# Interface chemistry of nanobody variants against an Acinetobacter LprI domain protein

The chemical problem at this site is to cover exposed aromatic and aliphatic side chains while accommodating the charged groups among them, many of which are carboxylates that are costly to strip of water. The surface, mostly helical with an adjoining loop, belongs to a lysozyme inhibitor LprI N-terminal domain-containing protein from Acinetobacter. The binder is a 121-residue nanobody. All structures and binding outcomes here are predictions, with no experimental measurement behind them.

Target sequence, possibly a single domain of the protein: MLFLSISHAGNINNFRENYVNLSDAYFKSLDDQIQFEYGLKGKEKSNLEQLEAKQKECLVEKSKMNLHQLIIDRYSAYQRYMQDTDEIIQTKNEFKLNQNTAQEHYLALKNELKKTQFSC

Starting nanobody: QVQLVESGGGVVQPGRSLRLSCAASGFTISRYYMGWYRQAPGKQRELVASISMYDGTTNYADSVKGRFTISRDNSKNTMYLQMNSLKPEDTAVYYCAKRLYDVIRGAYYYWGQGTQVTVSS

A model of the two together, with the target as the first chain:
């Protein structure tokens, strides 16, 4: 008797678990950025606060890239997952184009922040 | 479609407690990052508390940490905000939110209609 491997069933469950985890990381990074900016209440940023703001932005780009890469790598699973929601299912090409932009922005921020206490 | 209905607001004295509810329909709250936001008169809407999908990791604004607790009951598709030791500065309209990401639009939200919380002597 051939038994379908647990890895095939785990691949569907693993996509859902990975998508949830990467989405949570992305929105947490946005929350951290929003809370940081709100704490400043529009005041002029010090030099250290300017670097910290860039670190928050870098972490947002990093988490966004990680989520996009999962969607690109597992696009059929993404489509199946999203059909249970009311969200628009976006194309693989849209994610690829945005991934290129996010990667460029991330790498620029990472390079700017290296050798600071706010590296990402 | 997607609906978020807040309830449980009211007028209370400082030091008292309220529990807000957010009943969700048209989606499963455990599949989305959910949050409570508030907007005081003349101020921008601010995050109060969030709860992650999947593992339910919570996060709080510094001004409410230790006093407010976010939770959800997935069997009732409902999110809660327990607000203890209320202060006049907590006076605001409280909104629940479903958080979404669109690769073109970026991050955006579905909002409930809001529930008023007024803390005054």
């Amino acid at each position: 008797m051939l038994f379908l491997s647990i890895s095939h069933a785990g691949n569907i469950n693993n996509f859902r678990e990975n998508y949830v985890n990467l989405s949570d990381a992305y929105f947490k990074s946005l929350d951290d950025q929003i809370q940081f900016e709100y704490g400043l209440k529009g005041k002029e940023k010090s030099n250290l606060e300017q670097l910290e703001a860039k670190q928050k932005e870098c972490l947002v780009e990093k988490s966004k890239m990680n989520l996009h890469q999962l969607i690109i790598d597992r696009y059929s699973a993404y489509q199946r997952y999203m059909q249970d929601t009311d969200e628009i299912i976006q194309t693989k090409n849209e994610f690829k184009l945005n991934q290129n932009t996010a990667q460029e922005h991330y790498l620029a921020l990472k390079n700017e922040l290296k050798k600071t206490q706010f590296s990402c | 479609q997607v609906q978020l209905v807040e309830s449980g607001g009211g007028v209370v004295q400082p030091g008292r407690s309220l529990r807000l509810s957010c009943a969700a329909s048209g989606f499963t709250i455990s599949r989305y990052y959910m949050g409570w936001y508030r907007q005081a008169p003349g101020k921008q809407r601010e995050l109060v508390a969030s709860i992650s999908m999947y593992d339910g990791t919570t996060n709080y604004a510094d001004s409410v940490k230790g006093r407010f607790t976010i939770s959800r009951d997935n069997s009732k598709n409902t999110m809660y905000l327990q607000m203890n030791s209320l202060k006049p500065e907590d006076t605001a309209v409280y909104y629940c939110a479903k958080r979404l990401y669109d690769v073109i639009r970026g991050a955006y939200y579905y909002w409930g209609q809001g529930t008023q919380v007024t803390v005054s002597s």

Numbering runs sequentially along each chain, without an antibody scheme. Target residues are labelled as such, and all others are the binder's. Each step is compared with the parent sequence, the best design up to that point.

## Step 1: R31Y

With R31Y, the binder is predicted to hold the target more avidly. In CDR1, R31 rests against target D84 and hydrogen-bonds to its backbone, whereas the tyrosine only grazes target Y81 and D84. Meanwhile K98 in CDR3 gains a salt bridge to target E87, so the benefit may be indirect. R31Y is carried forward.

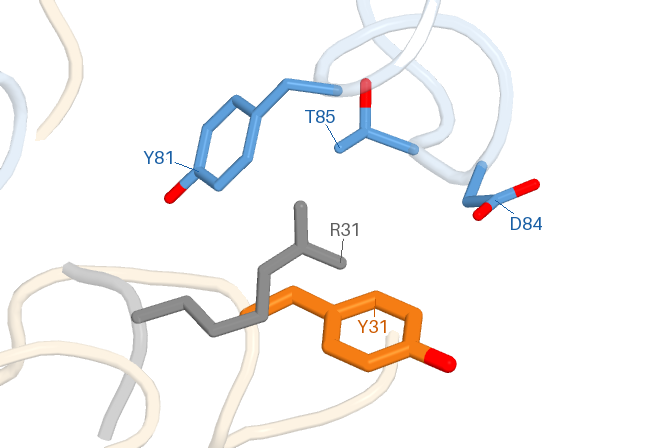
R31Y beside target Y81, D84 and T85, with the old side chain in gray, the new one in orange and target residues in blue. In every panel, a dashed line is a polar contact in that particular model; only those that persist from model to model count as bonds in the text.

## Step 2: S50M and M53P

The S50M/M53P variant is expected to bind far less strongly. In the parent's CDR2, S50 has no persistent contact and M53 lies against target Y19 and V20. The variant cannot be placed reliably. Proline may distort the loop, or methionine may crowd position 50, but the effects are not separated. Neither mutation is kept.

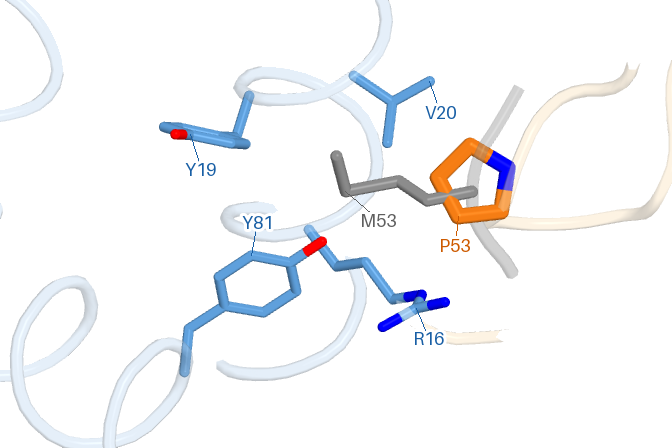
M53P with target R16, Y19, V20 and Y81.

## Step 3: M53V and R99E

The sequence containing M53V and R99E is modelled as binding much more loosely. Parent R99 lies on target F27 and forms a salt bridge with target D31. The variant has no dependable pose, but glutamate would bring like charges together, a plausible penalty. Shortening M53 beside target Y19 and V20 may also contribute. The parent sequence stands.

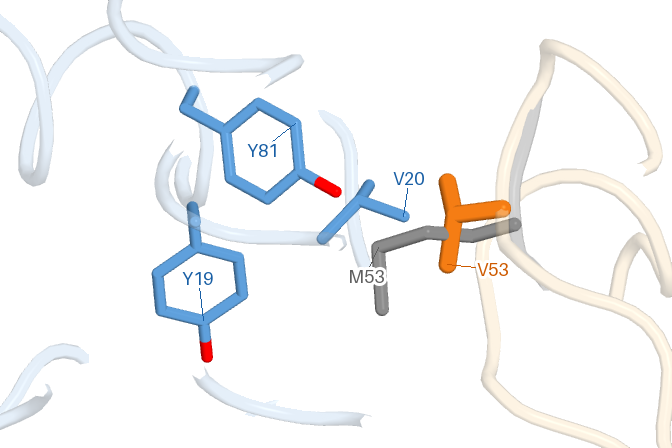
M53V near target Y19, V20 and Y81, with the variant laid onto the earlier design's pose.

## Step 4: Y101R

Y101R is flagged for a predicted loss of affinity. In CDR3, Y101 nestles among target Y26, F27, L67 and H68 and hydrogen-bonds to that histidine. With arginine the binder shifts, and residue 101 instead meets target Y81, M82 and T85 and pairs with target D84. The R99 salt bridge to target D31 is lost. The new contacts apparently do not replace a ring seated in a largely hydrophobic patch, and Y101 stays.

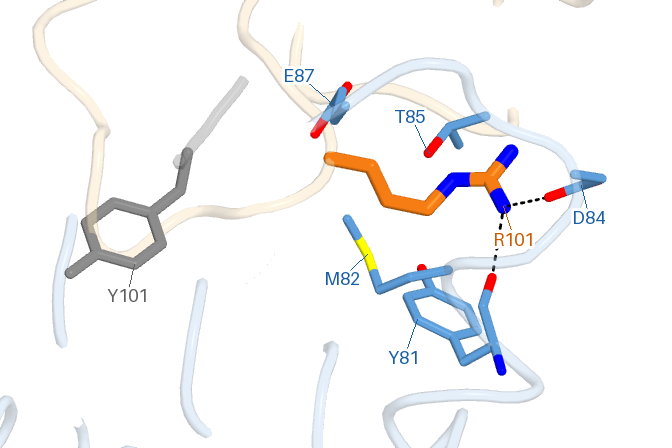
Y101R with target Y81, M82, D84, T85 and E87, the old binder laid onto the new pose.

## Step 5: D102S

The expectation is that D102S greatly weakens binding. D102 hydrogen-bonds to target Q90, and the serine variant finds no convincing placement. Serine may be too short to keep that bond, or the carboxylate may help shape CDR3. Aspartate is retained.

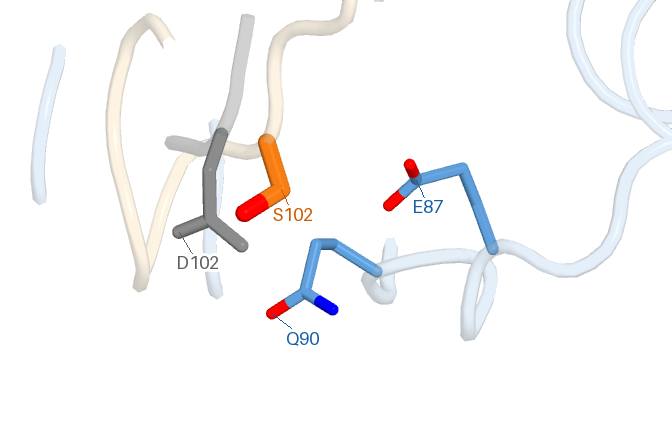
D102S beside target E87 and Q90.

## Step 6: L100I, V103T and G106Y

For L100I, V103T and G106Y together, computed binding deteriorates relative to the parent sequence. There, L100 leans on target E87, V103 sits among target H68, Q90, E94, F95 and N98, and G106 has no stable partner. The variant's geometry is uncertain, so a hydroxyl in the valine pocket and crowding from the other mutations remain only possible causes. All three are dropped.

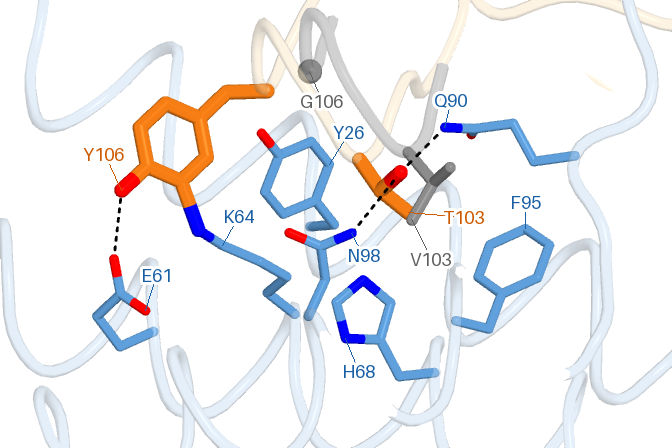
V103T and G106Y with target Y26, K64, H68, Q90, F95 and N98.

## Step 7: M53L and Y54G

With M53L and Y54G, the binder is expected to engage the target more avidly. Leucine keeps methionine's contact with target V20 but not target Y19, and glycine gives up the tyrosine's contacts with target R16 and Y81. Elsewhere, framework E46 reaches target Y38 and Y101 reaches target K64, while A107 leaves target F27. A less bulky CDR2 may let the binder settle better, although neither mutation is tested alone. Both enter the parent sequence.

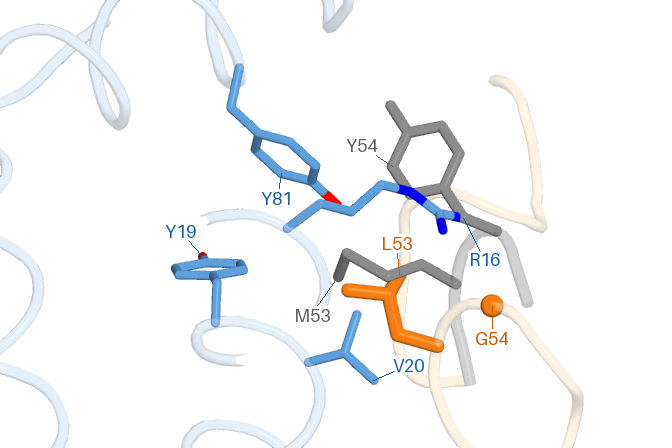
M53L and Y54G beside target R16, Y19, V20 and Y81.

## Step 8: F27W, Y33T and V103A

The F27W/Y33T/V103A variant is predicted to bind far less strongly. Binder residue 27 only brushes target D86 with either ring. T33 loses the tyrosine's contact with target F27. A103 makes backbone hydrogen bonds to target Q90 and N98, but its packing shrinks to target F95, and the binder shifts. Reduced burial at positions 33 and 103 is a likely explanation. The set is discarded.

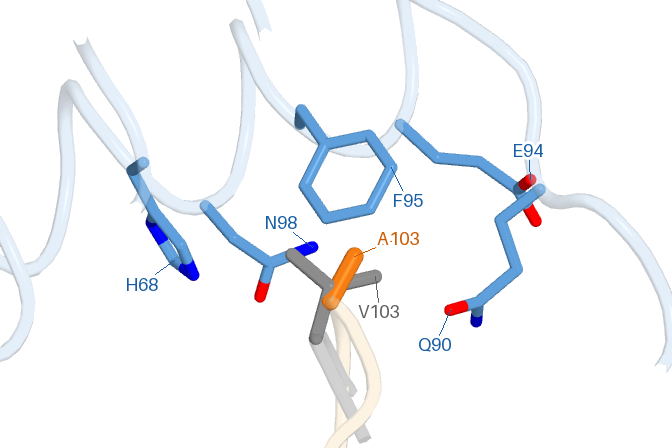
V103A among target H68, Q90, E94, F95 and N98.

## Step 9: T57S

The sequence containing T57S is computed to bind more tightly. T57 in CDR2 has no lasting contact, while serine just reaches target K28. Removing the methyl group may free the hydroxyl to approach the lysine, though so faint a contact explains little. T57S is carried forward.

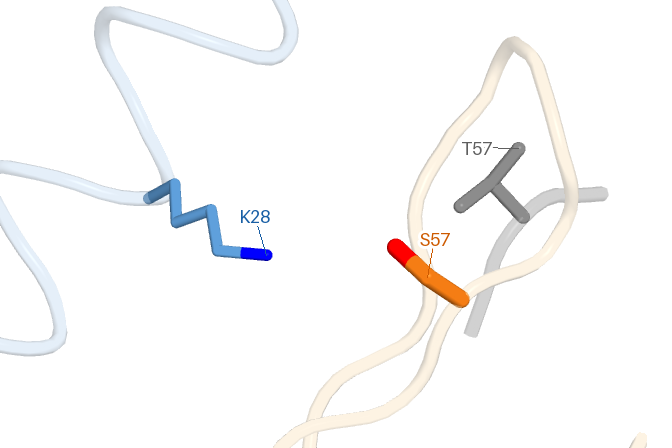
T57S beside target K28.

## Step 10: S57D

S57D carries a large predicted loss of affinity. Aspartate forms no salt bridge with target K28 and loses even serine's light contact. Y31, E46 and L47 also part from target Y81, Y38 and Q35, respectively. Target D24 and D31 flank the lysine along its helix and may repel the added carboxylate. Serine stays.

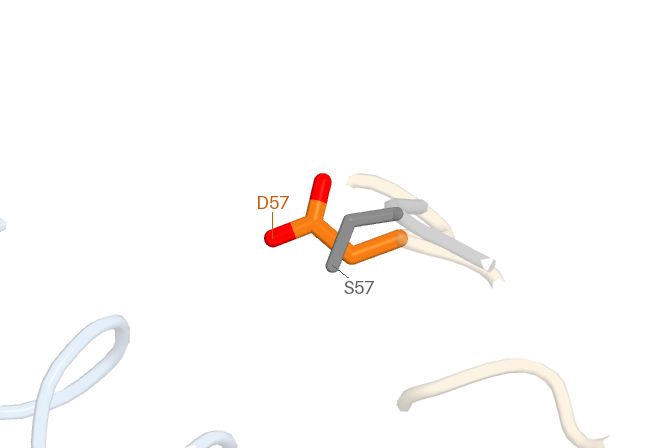
S57D with the old binder laid onto the new pose and no target residue close enough to draw.

## Step 11: Y32S

The prediction is that Y32S leaves binding about unchanged. Y32 hydrogen-bonds to target D86 and E87 and rests on the latter. Serine does neither, and Y31, L47 and L100 lose some packing too. These contacts do not explain the neutral result, although exposed hydrogen bonds often add little over those made with water. The parent sequence is kept.

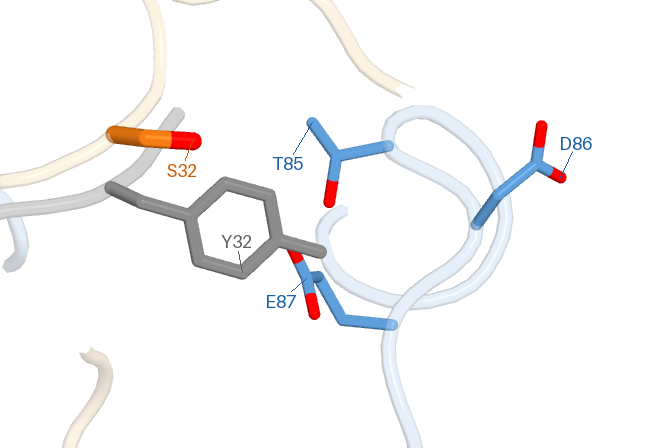
Y32S beside target T85, D86 and E87.

## Step 12: S52Y, K98Y and V103Y

For S52Y, K98Y and V103Y, modelled binding falls far below that of the parent sequence. In the parent, S52 sits against target D24, K98 pairs with target D86 and E87, and V103 fills the pocket by target F95. No reliable complex emerges for the variant. Crowding at the two small positions and loss of the positive charge could each contribute. None is adopted.

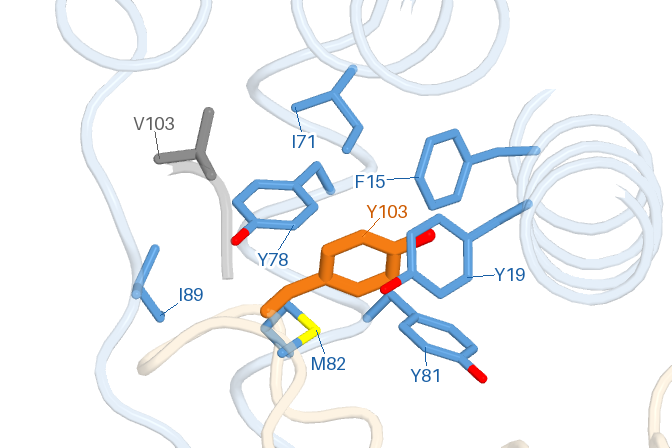
V103Y near target F15, Y19, I71, Y78, Y81, M82 and I89, with the variant laid onto the earlier design's pose.

## Step 13: I29L, L53G and L100G

With I29L, L53G and L100G, the binder is predicted to hold the target less avidly. Residue 29 has no regular target contact in either form. G53 keeps a backbone hydrogen bond to target D24 but leaves target V20, and G100 trades packing on target E87 for a glancing contact with target F27. Y33 gains a hydrogen bond to target D31, while Y31 loses packing. Lost side-chain contact or a more flexible CDR3 may outweigh the gain. The parent sequence stands.

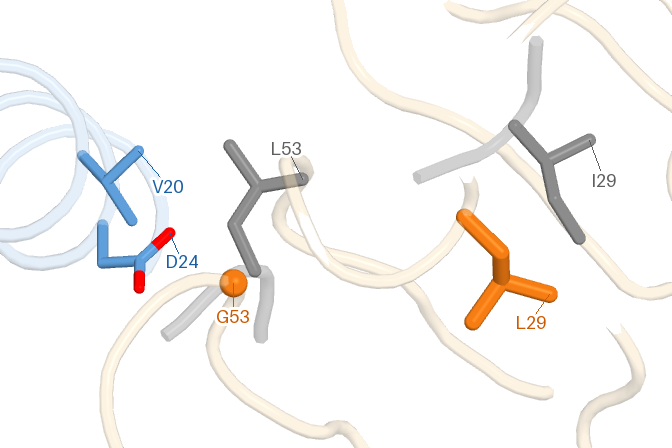
L53G and I29L with target V20 and D24.

## Step 14: K98Y, Y101H and D102Q

The K98Y/Y101H/D102Q variant is expected to bind less strongly. Y98 forfeits the salt bridges to target D86 and E87. In a shifted pose, H101 leaves the patch around target H68 for target Y19, M82 and E87, and Q102 bonds to the backbone of target I88. Residues 102 and 103 both lose their hydrogen bonds to target Q90, suggesting that CDR3 has slipped from its preferred seat. The mutations are not kept.

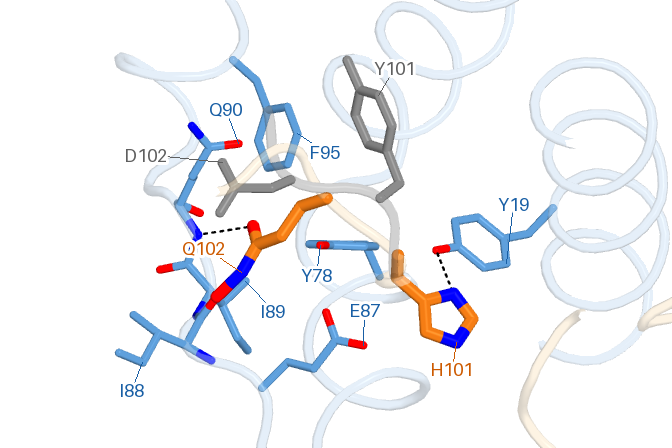
Y101H and D102Q with target Y19, E87, I88 and Q90.

## Step 15: Y32W and D102I

The sequence containing Y32W and D102I is predicted to bind much more loosely. Its placement is unresolved, but isoleucine cannot reproduce aspartate's side-chain hydrogen bond to target Q90. The single serine mutations at these positions make residue 102 the likelier cause, although tryptophan could also crowd target D86 and E87. Both are rejected.

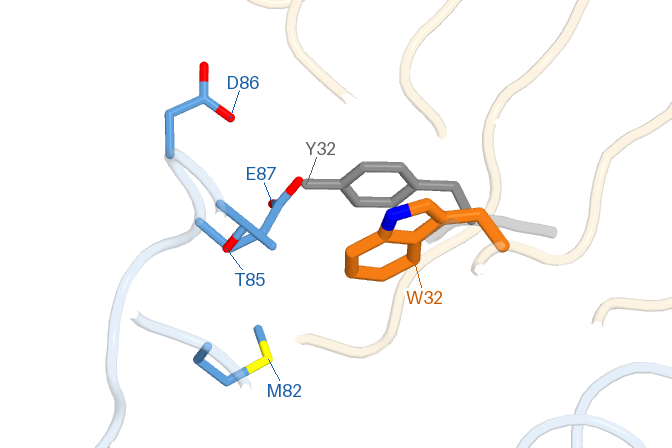
Y32W beside target M82, T85, D86 and E87.

## Step 16: L53G, R99I and A107P

For L53G, R99I and A107P, computed binding improves over the parent sequence. I99 stays on target F27 but gives up the salt bridge to target D31, which now accepts a hydrogen bond from Y33. Proline replaces alanine's backbone hydrogen bond to target Y26 with packing across target Y26, F27 and L30. G53 keeps its backbone bond to target D24, and S57 gains a hydrogen bond to target K28.

Fuller nonpolar coverage of this helix plausibly accounts for the gain. L53G and the Y33 bond also appear in step 13, so they do not ensure improvement, and no single mutation can be credited. All three are carried forward.

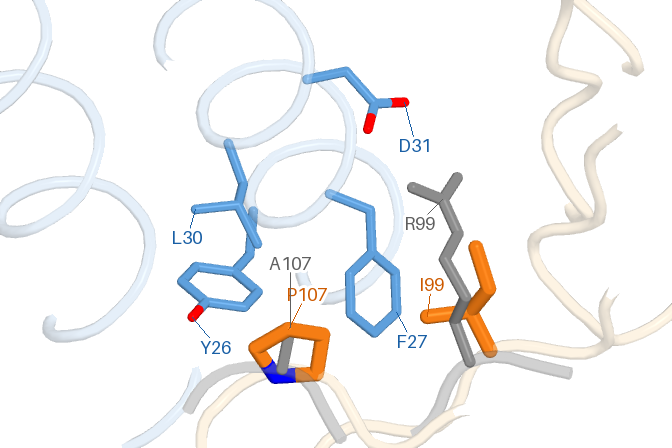
A107P and R99I against target Y26, F27, L30 and D31.

## Step 17: G53D

The expectation is that G53D sharply weakens binding. The glycine backbone hydrogen-bonds to target D24, so aspartate would put one carboxylate close to another. Repulsion or lost backbone freedom is a reasonable inference, although the variant yields no trustworthy pose. Glycine stays.

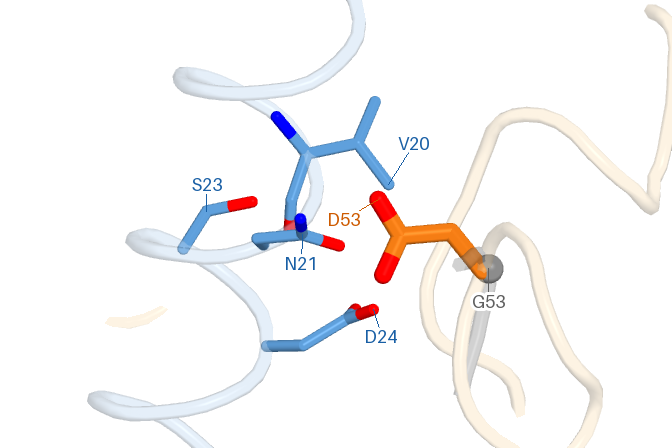
G53D near target V20, N21, S23 and D24, with the variant laid onto the earlier design's pose.

## The combination of R31Y, M53G, Y54G, T57S, R99I and A107P

The step 16 design ranks highest overall. Its interface is modelled with confidence, and its predicted binding is far better than that of the starting nanobody.

Final sequence: QVQLVESGGGVVQPGRSLRLSCAASGFTISYYYMGWYRQAPGKQRELVASISGGDGSTNYADSVKGRFTISRDNSKNTMYLQMNSLKPEDTAVYYCAKILYDVIRGPYYYWGQGTQVTVSS

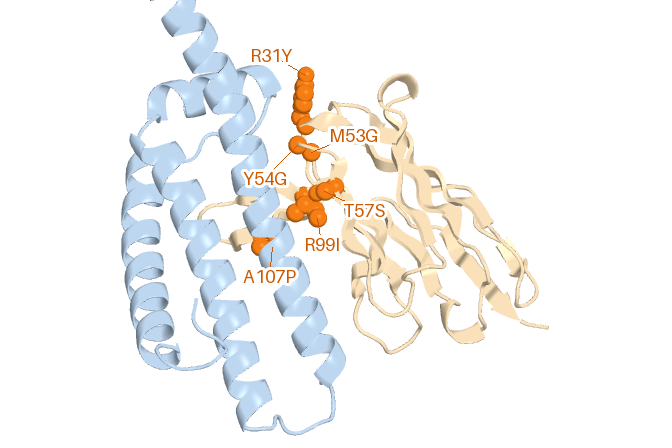
The whole final complex, with the target in pale blue, the binder in pale orange and side chains that differ from the start as orange spheres.

## What the target wants from a binder

The predictions favor an interface carried by CDR3: tyrosine at 101 against target Y26, L67 and H68, aspartate at 102 bonded to target Q90, and a compact valine at 103 beside target F95. Single mutations support the first two, whereas the third rests on combined changes. Combined changes likewise favor lysine at 98 near target E87, nonpolar residues at 99 and 107 over target F27, and tyrosine at 33, which covers that ring while bonding to target D31.

In CDR2, the favored design presents small, neutral residues to target D24 and K28, with serine at 52 and 57 and glycine at 53 and 54. In CDR1, tyrosine is preferred to arginine at 31, and position 32 tolerates serine. The predictions argue against acidic residues at 53 and 57, and probably at 99, and against mutations that draw residues 101 to 103 away from target H68 and Q90.